The target is a bacterial polymerase beta nucleotidyltransferase domain-containing protein.

Target sequence: MNRVDNIIRTIASEFHQIFDVNVSLLLFGSRANNTASQYSDIDLAIQHTQELDGNKMRKFQNFIDNMPTLYSVDLLDINDASAELKKQINHSSILL

Starting nanobody, numbered sequentially: QVQLQESGGGLVQAGGSLRLSCAASGNIFRINLAGWYRQAPGKEREFVASIARYGFTSYADSVKGRFTISRDNAKNTVYLQMNSLKPEDTAVYYCAVLAELPDLPGVPYSYWGQGTQVTVSS

This is the structural model for those sequences.
């Protein structure tokens, strides 16, 4: 059983329930570039071109905060990322 | 520029199956993400299933195990196989995609179909 894969799929399903296709969720960091250990964080970025709905963002953040927390889930708005981090995400992320 | 056409809807008895198709036409570089959404009368549109370019799939809990999303990149077509249909699945089903155009690589846009009616009788 791959517990981390199940956690990621659960998060993605909730994301798509809250947002539509014009907002994307990306997995990045060690789990996206095959350098993760079993204890590595789950690094997620939200990609969007229009302003995010604050109510939907709050709902998604509450879902993340209330998950069983075997792993640390870090959620980043890609527009807040440094240029260096944006380059990393654009190069080696997995679209969920 | 990009147009989506759903097909495959119709009337089916409970327990039956339908396969929806969504054909994307126009000058498309690639489809990054595709999804199916549905809306019953008087209700908000809800998520059904999605498939990302690399094959990652997601499903709403209400359809998990009964519905399967897939894509044929050569045809720019997305499918929803719906098995074990229930009256609660009755809705207009919409296809949506996040796609890039050849003239604007790296800048994806969302596109929506006009919908196809699925009616499941008891």
């Amino acid at each position: 059983m791959n517990r981390v894969d199940n956690i990621i799929r659960t998060i993605a399903s909730e994301f798509h329930q809250i947002f539509d296709v014009n907002v994307s969720l990306l997995l990045f960091g060690s789990r996206a570039n095959n350098t993760a250990s079993q204890y590595s964080d789950i690094d997620l970025a939200i990609q969007h071109t229009q302003e995010l709905d604050g109510n939907k963002m709050r709902k998604f953040q509450n879902f993340i905060d209330n998950m069983p927390t075997l792993y640390s889930v870090d959620l980043l708005d890609i527009n807040d990322a440094s240029a260096e981090l944006k380059k990393q995400i654009n190069h080696s992320s997995i679209l969920l | 520029q990009v147009q989506l056409q759903e097909s495959g809807g119709g009337l089916v008895q409970a327990g039956g199956s339908l396969r929806l198709s969504c054909a994307a036409s126009g000058n498309i570089f690639r489809i990054n993400l595709a999804g199916w959404y549905r809306q019953a009368p008087g209700k908000e549109r809800e998520f059904v299933a999605s498939i990302a370019r690399y094959g990652f799939t997601s499903y709403a809990d209400s359809v998990k195990g009964r519905f399967t999303i897939s894509r044929d990149n050569a045809k720019n077509t997305v499918y929803l196989q719906m098995n074990s249909l229930k009256p609660e699945d009755t809705a207009v089903y919409y296809c949506a995609v996040l796609a890039e155009l050849p003239d604007l690589p790296g800048v994806p846009y969302s596109y929506w179909g006009q919908g196809t009616q699925v009616t499941v009788s008891s």

All structures and binding effects here are predictions from computer models, not measurements.

## Round 1: F56Y and S110D

The binder's F56, in CDR2, packs against the target's I8, R9, A12 and L96, while S110, in CDR3, touches target N22. In the prediction, variant F56Y/S110D behaves as a severely compromised binder, with no reliable pose. A hydroxyl on a largely nonpolar patch or a new charge near target D20 could be responsible. The starting design remains the baseline, the best so far.

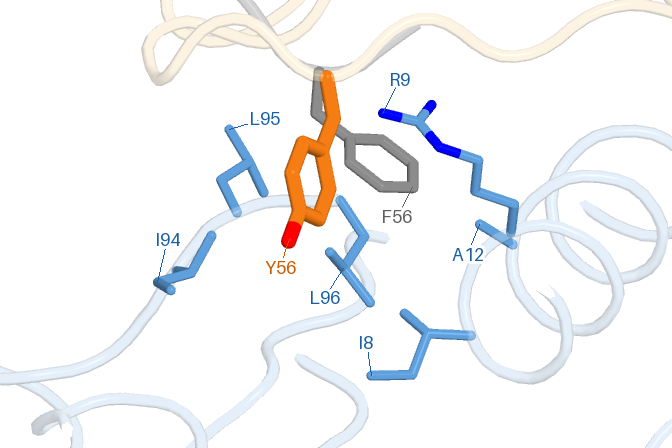
F56Y overlaid on the baseline pose near target I8, R9, A12 and L96, with the old side chain gray, the new one orange and target residues blue. In every panel, a dashed line is a polar contact in that particular model; the text goes by what most predictions agree on, which may be fewer bonds.

## Round 2: S50N and F56V

S50, in CDR2, touches and hydrogen-bonds to the target's helical H16; F56 covers the neighboring patch. S50N with F56V is expected to weaken binding greatly, and both are dropped. The model finds no convincing placement. Asparagine may crowd H16, or valine may cover too little of the patch.

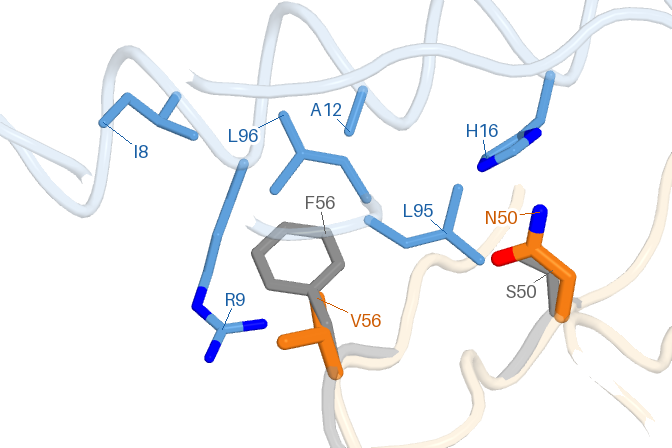
S50N and F56V overlaid on the baseline pose near target A12, H16 and L96.

## Round 3: S50Y and A52W

Two small CDR2 residues become aromatic: S50, beside target H16, and A52, against target L95. Here the pair sharply lowers predicted binding, so the baseline stands. No dependable pose emerges, perhaps because one or both rings lack room.

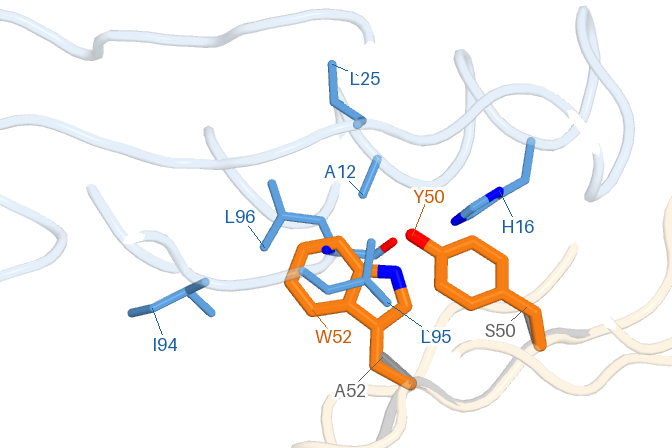
S50Y and A52W overlaid on the baseline pose near target H16 and L95.

## Round 4: L33K

L33, in CDR1, rests against target H16 and V21. Carrying L33K, the binder forms a modelled interaction that is stronger than the baseline's, and the swap is kept.

K33 still packs on V21 and now hydrogen-bonds to the target backbone at V21 and V23. Lysine probably suits this loop because its carbon chain offers nonpolar contact while its amine reaches backbone carbonyls, which leucine cannot bond to. Elsewhere, the binder's S58 gains a hydrogen bond to H16, and its W112 shifts from D20 to V21.

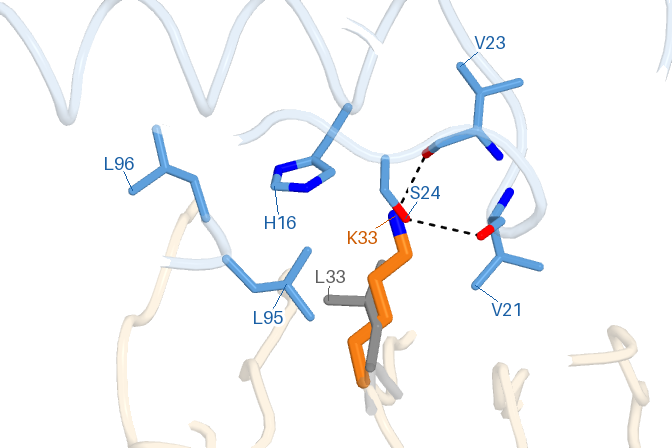
L33K beside target H16, V21 and V23.

## Round 5: S58R and A96L

S58, in CDR2, makes that new bond to target H16, and A96, in CDR3, sits against target V21. Variant S58R/A96L is predicted to be a far poorer binder and is discarded. It has no trustworthy pose; both swaps add bulk where small residues already reach the target, so either might cause crowding.

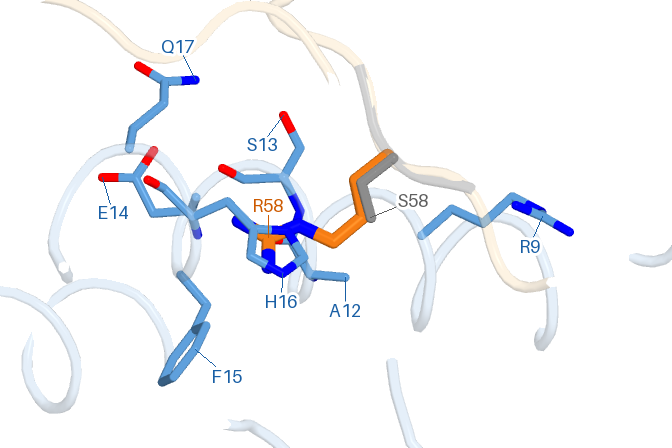
S58R overlaid on the baseline pose near target S13, H16 and Q17.

## Round 6: F56L and A96R

Leucine replaces the F56 ring on the target's I8, R9, A12 and L96, and arginine replaces A96 next to target V21. The combination is expected to weaken binding substantially, leaving the baseline unchanged. With no credible pose, lost ring contact and a bulky charge against valine are both plausible causes.

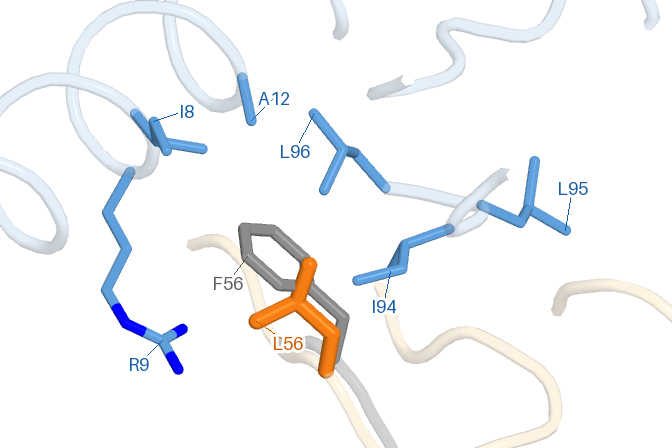
F56L overlaid on the baseline pose near target I8, R9, A12 and L96.

## Round 7: A52T and Y54S

In CDR2, A52 touches target L95, while Y54 has no consistent contact. Here A52T with Y54S raises predicted binding by a wide margin, and both enter the baseline.

T52 packs on target L95 and L96, S54 packs on I94 and L95, and each hydrogen-bonds to the L95 backbone. Short hydroxyl side chains seem well suited to the end of the target chain, bonding to its backbone while letting the loop lie close. Their separate contributions are unknown.

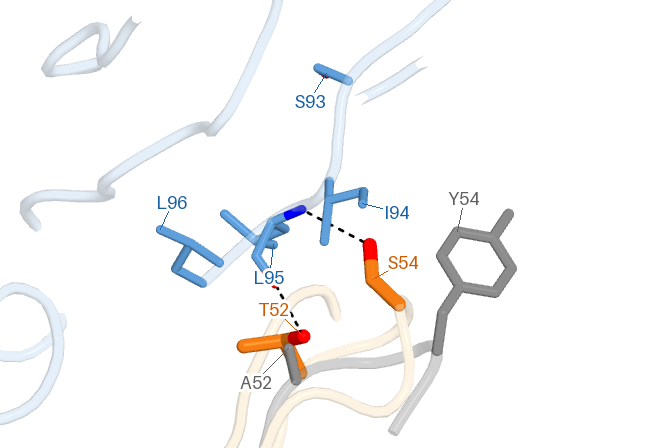
A52T and Y54S beside target I94, L95 and L96.

## Round 8: K33Q and T52I

Both binder residues bond to target backbone, K33 at V21 and V23, and T52 at L95. Carrying K33Q and T52I, the binder forms a computed interaction far weaker than the baseline's, so neither stays. The model cannot place it with confidence. Glutamine is shorter than lysine and uncharged, and isoleucine lacks threonine's hydroxyl, so either anchor could be lost.

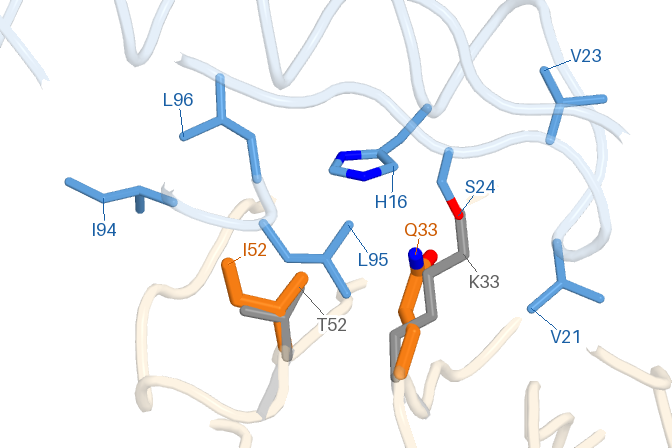
K33Q and T52I overlaid on the baseline pose near target V21, V23 and L95.

## Round 9: Y59W

Y59, in CDR2, hydrogen-bonds through its backbone to target S13. In the model, variant Y59W behaves as a binder roughly equivalent to the baseline and is not adopted. W59 retains the bond, which needs no particular side chain, and adds packing on target R9 that apparently contributes little.

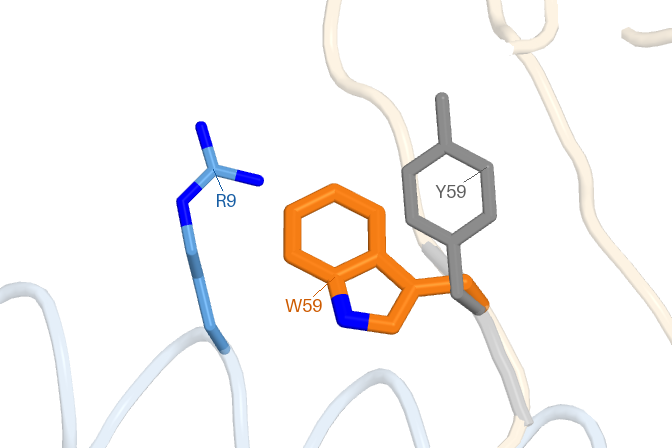
Y59W beside target R9.

## Round 10: F56R

Only F56 changes, at its site against target I8, R9, A12 and L96. F56R is expected to weaken binding drastically, and phenylalanine stays. No reliable pose is found. Arginine would bring a positive charge onto nonpolar surface and next to R9, a likely double mismatch.

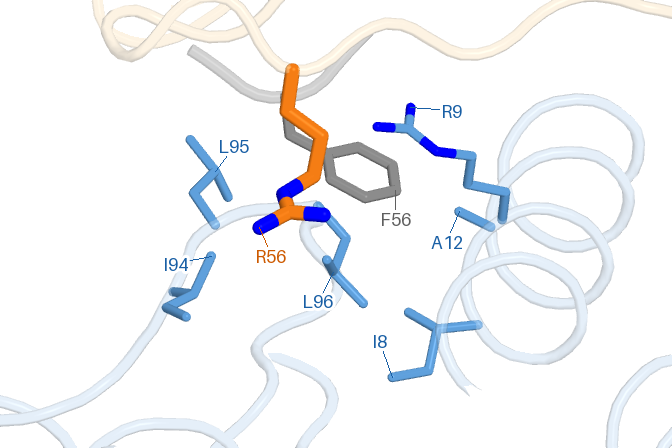
F56R beside target I8, R9, A12 and L96.

## Round 11: S50E

In the current baseline, S50 only grazes target H16. Here S50E lowers predicted binding steeply and is rejected. The binder has no well-defined placement, suggesting that a longer, charged side chain is hard to accommodate, even beside a histidine.

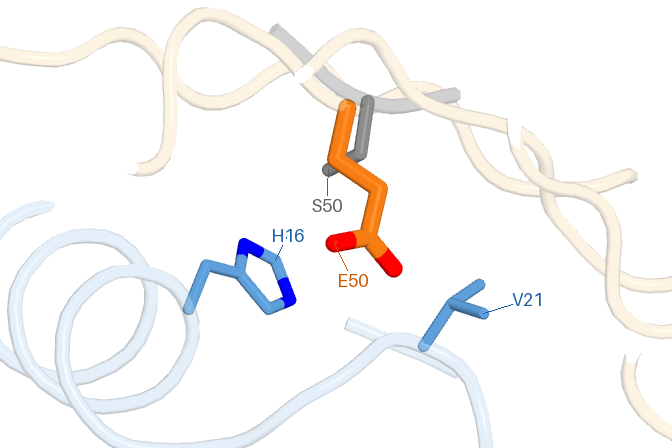
S50E near target H16 and V21.

## Round 12: S50M

The same serine, at the edge of target H16, becomes a flexible, nonpolar methionine. Carrying S50M, the binder forms a predicted interaction much weaker than the baseline's, and serine remains. M50 does pack on H16, so the contacts do not explain the loss. Since both glutamate and methionine fare badly, size is a likelier problem than charge alone.

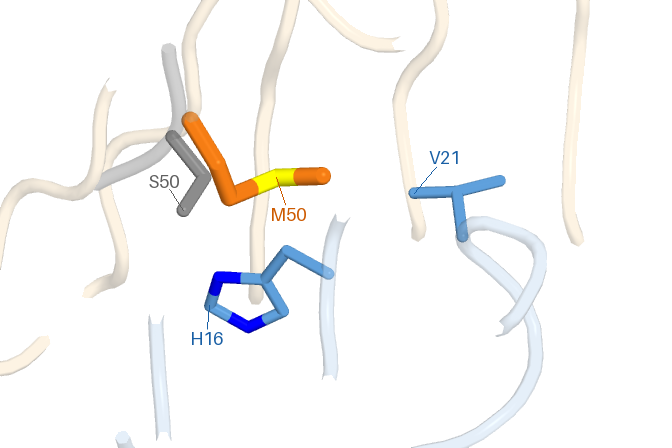
S50M near target H16 and V21.

## Round 13: S50A, Y59W and P102V

S50 brushes target H16, Y59 bonds through its backbone to target S13, and P102, in CDR3, has no steady contact. This triple variant behaves as an improved binder in the prediction and becomes the baseline.

A50 packs on H16. W59 packs on M1 and R9, with its backbone bonding to R9 and S13, while V102 makes no regular contact. In the binder's framework, R45 and F47 gain backbone hydrogen bonds to target Q17, and F47 also touches S13, although S58 loses its bond to H16. Alanine may let the binder settle closer to the helix. However, no swap can take sole credit, and Y59W alone made little difference.

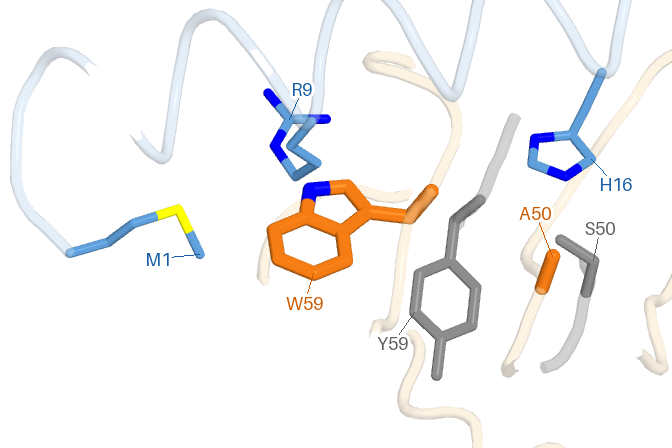
S50A and Y59W beside target M1, R9 and H16.

## Round 14: F56I, L98I and S110G

F56 still covers target I8, R9, A12 and L96. In CDR3, L98 touches target N22, and S110 touches V21 and N22. Together these swaps are expected to weaken binding severely, and none is kept. No convincing pose results. Isoleucine's early branching could spoil either fit, and glycine removes a contacting side chain.

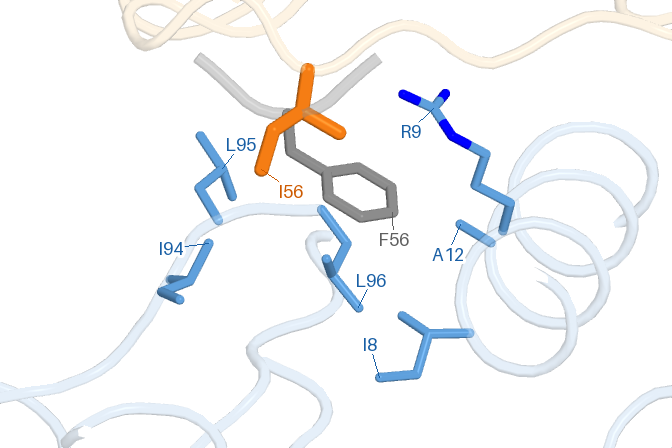
F56I beside target I8, R9, A12 and L96.

## Round 15: F56Y and S110R

Tyrosine again replaces F56 on its patch, now with arginine replacing S110 beside target V21 and N22. Here the pair greatly lowers computed binding, so the baseline holds. The pose is again uncertain. F56Y has now fared badly alongside either charge at 110, which may implicate its hydroxyl, though position 110 might simply tolerate neither.

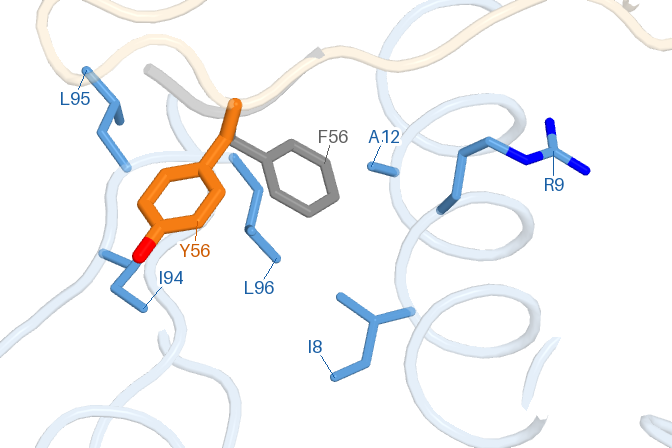
F56Y overlaid on the baseline pose near target I8, R9, A12 and L96.

## Round 16: K33Q

K33 packs on target V21 and bonds to the backbone of V21 and V23. Carrying K33Q alone, the binder forms a modelled interaction far weaker than the baseline's, and lysine is retained. No dependable pose is found. Glutamine can also donate hydrogen bonds, so lysine's reach or charge probably matters. This swap could account for the round 8 loss, leaving the effect of T52I unresolved.

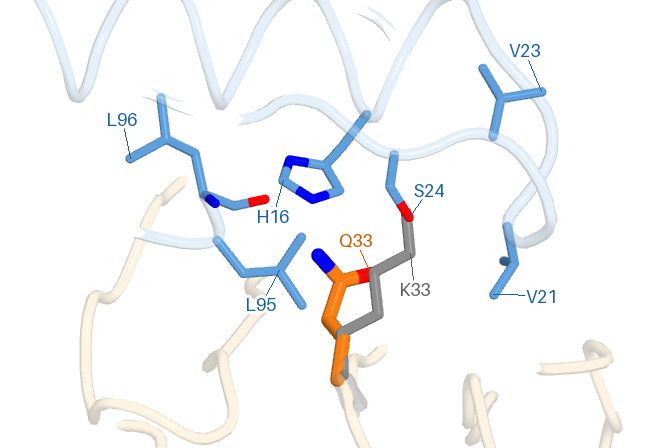
K33Q overlaid on the baseline pose near target V21 and V23.

## What this target wants

The best design is that of round 13, carrying L33K, S50A, A52T, Y54S, Y59W and P102V. It is predicted to bind far better than the start, with a confidently modelled interface.

Final sequence: QVQLQESGGGLVQAGGSLRLSCAASGNIFRINKAGWYRQAPGKEREFVAAITRSGFTSWADSVKGRFTISRDNAKNTVYLQMNSLKPEDTAVYYCAVLAELVDLPGVPYSYWGQGTQVTVSS

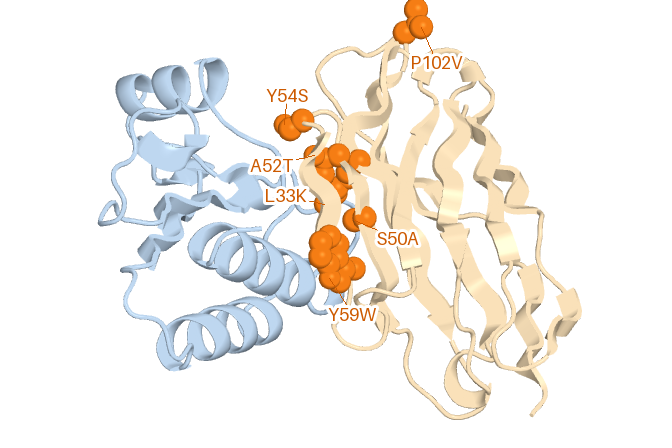
The final complex, with the target pale blue, the binder pale orange and side chains changed from the start as orange spheres.

The predictions favor reaching the target's backbone in two places. At the V21–V23 loop, they prefer binder K33 over leucine or glutamine, with Y37, A96, L98, S110 and W112 packing around V21 and N22. At target I94–L96, they prefer the small hydroxyl pair T52 and S54.

Along the target helix, they favor F56 on the largely nonpolar patch and alanine or serine at binder position 50, facing H16. Position 59 accepts tyrosine or tryptophan. The framework helps too: R45 and F47 bond to target Q17, and D61 forms a salt bridge with R9, though the binder's K64 puts a like charge nearby.

The clearest things to avoid are arginine at 56, long side chains at 50 and glutamine at 33. Other replacements at 56, bulk at 52, 58 or 96, and charge at 110 also appear in poorly predicted variants, but only in combinations, so those warnings are less certain.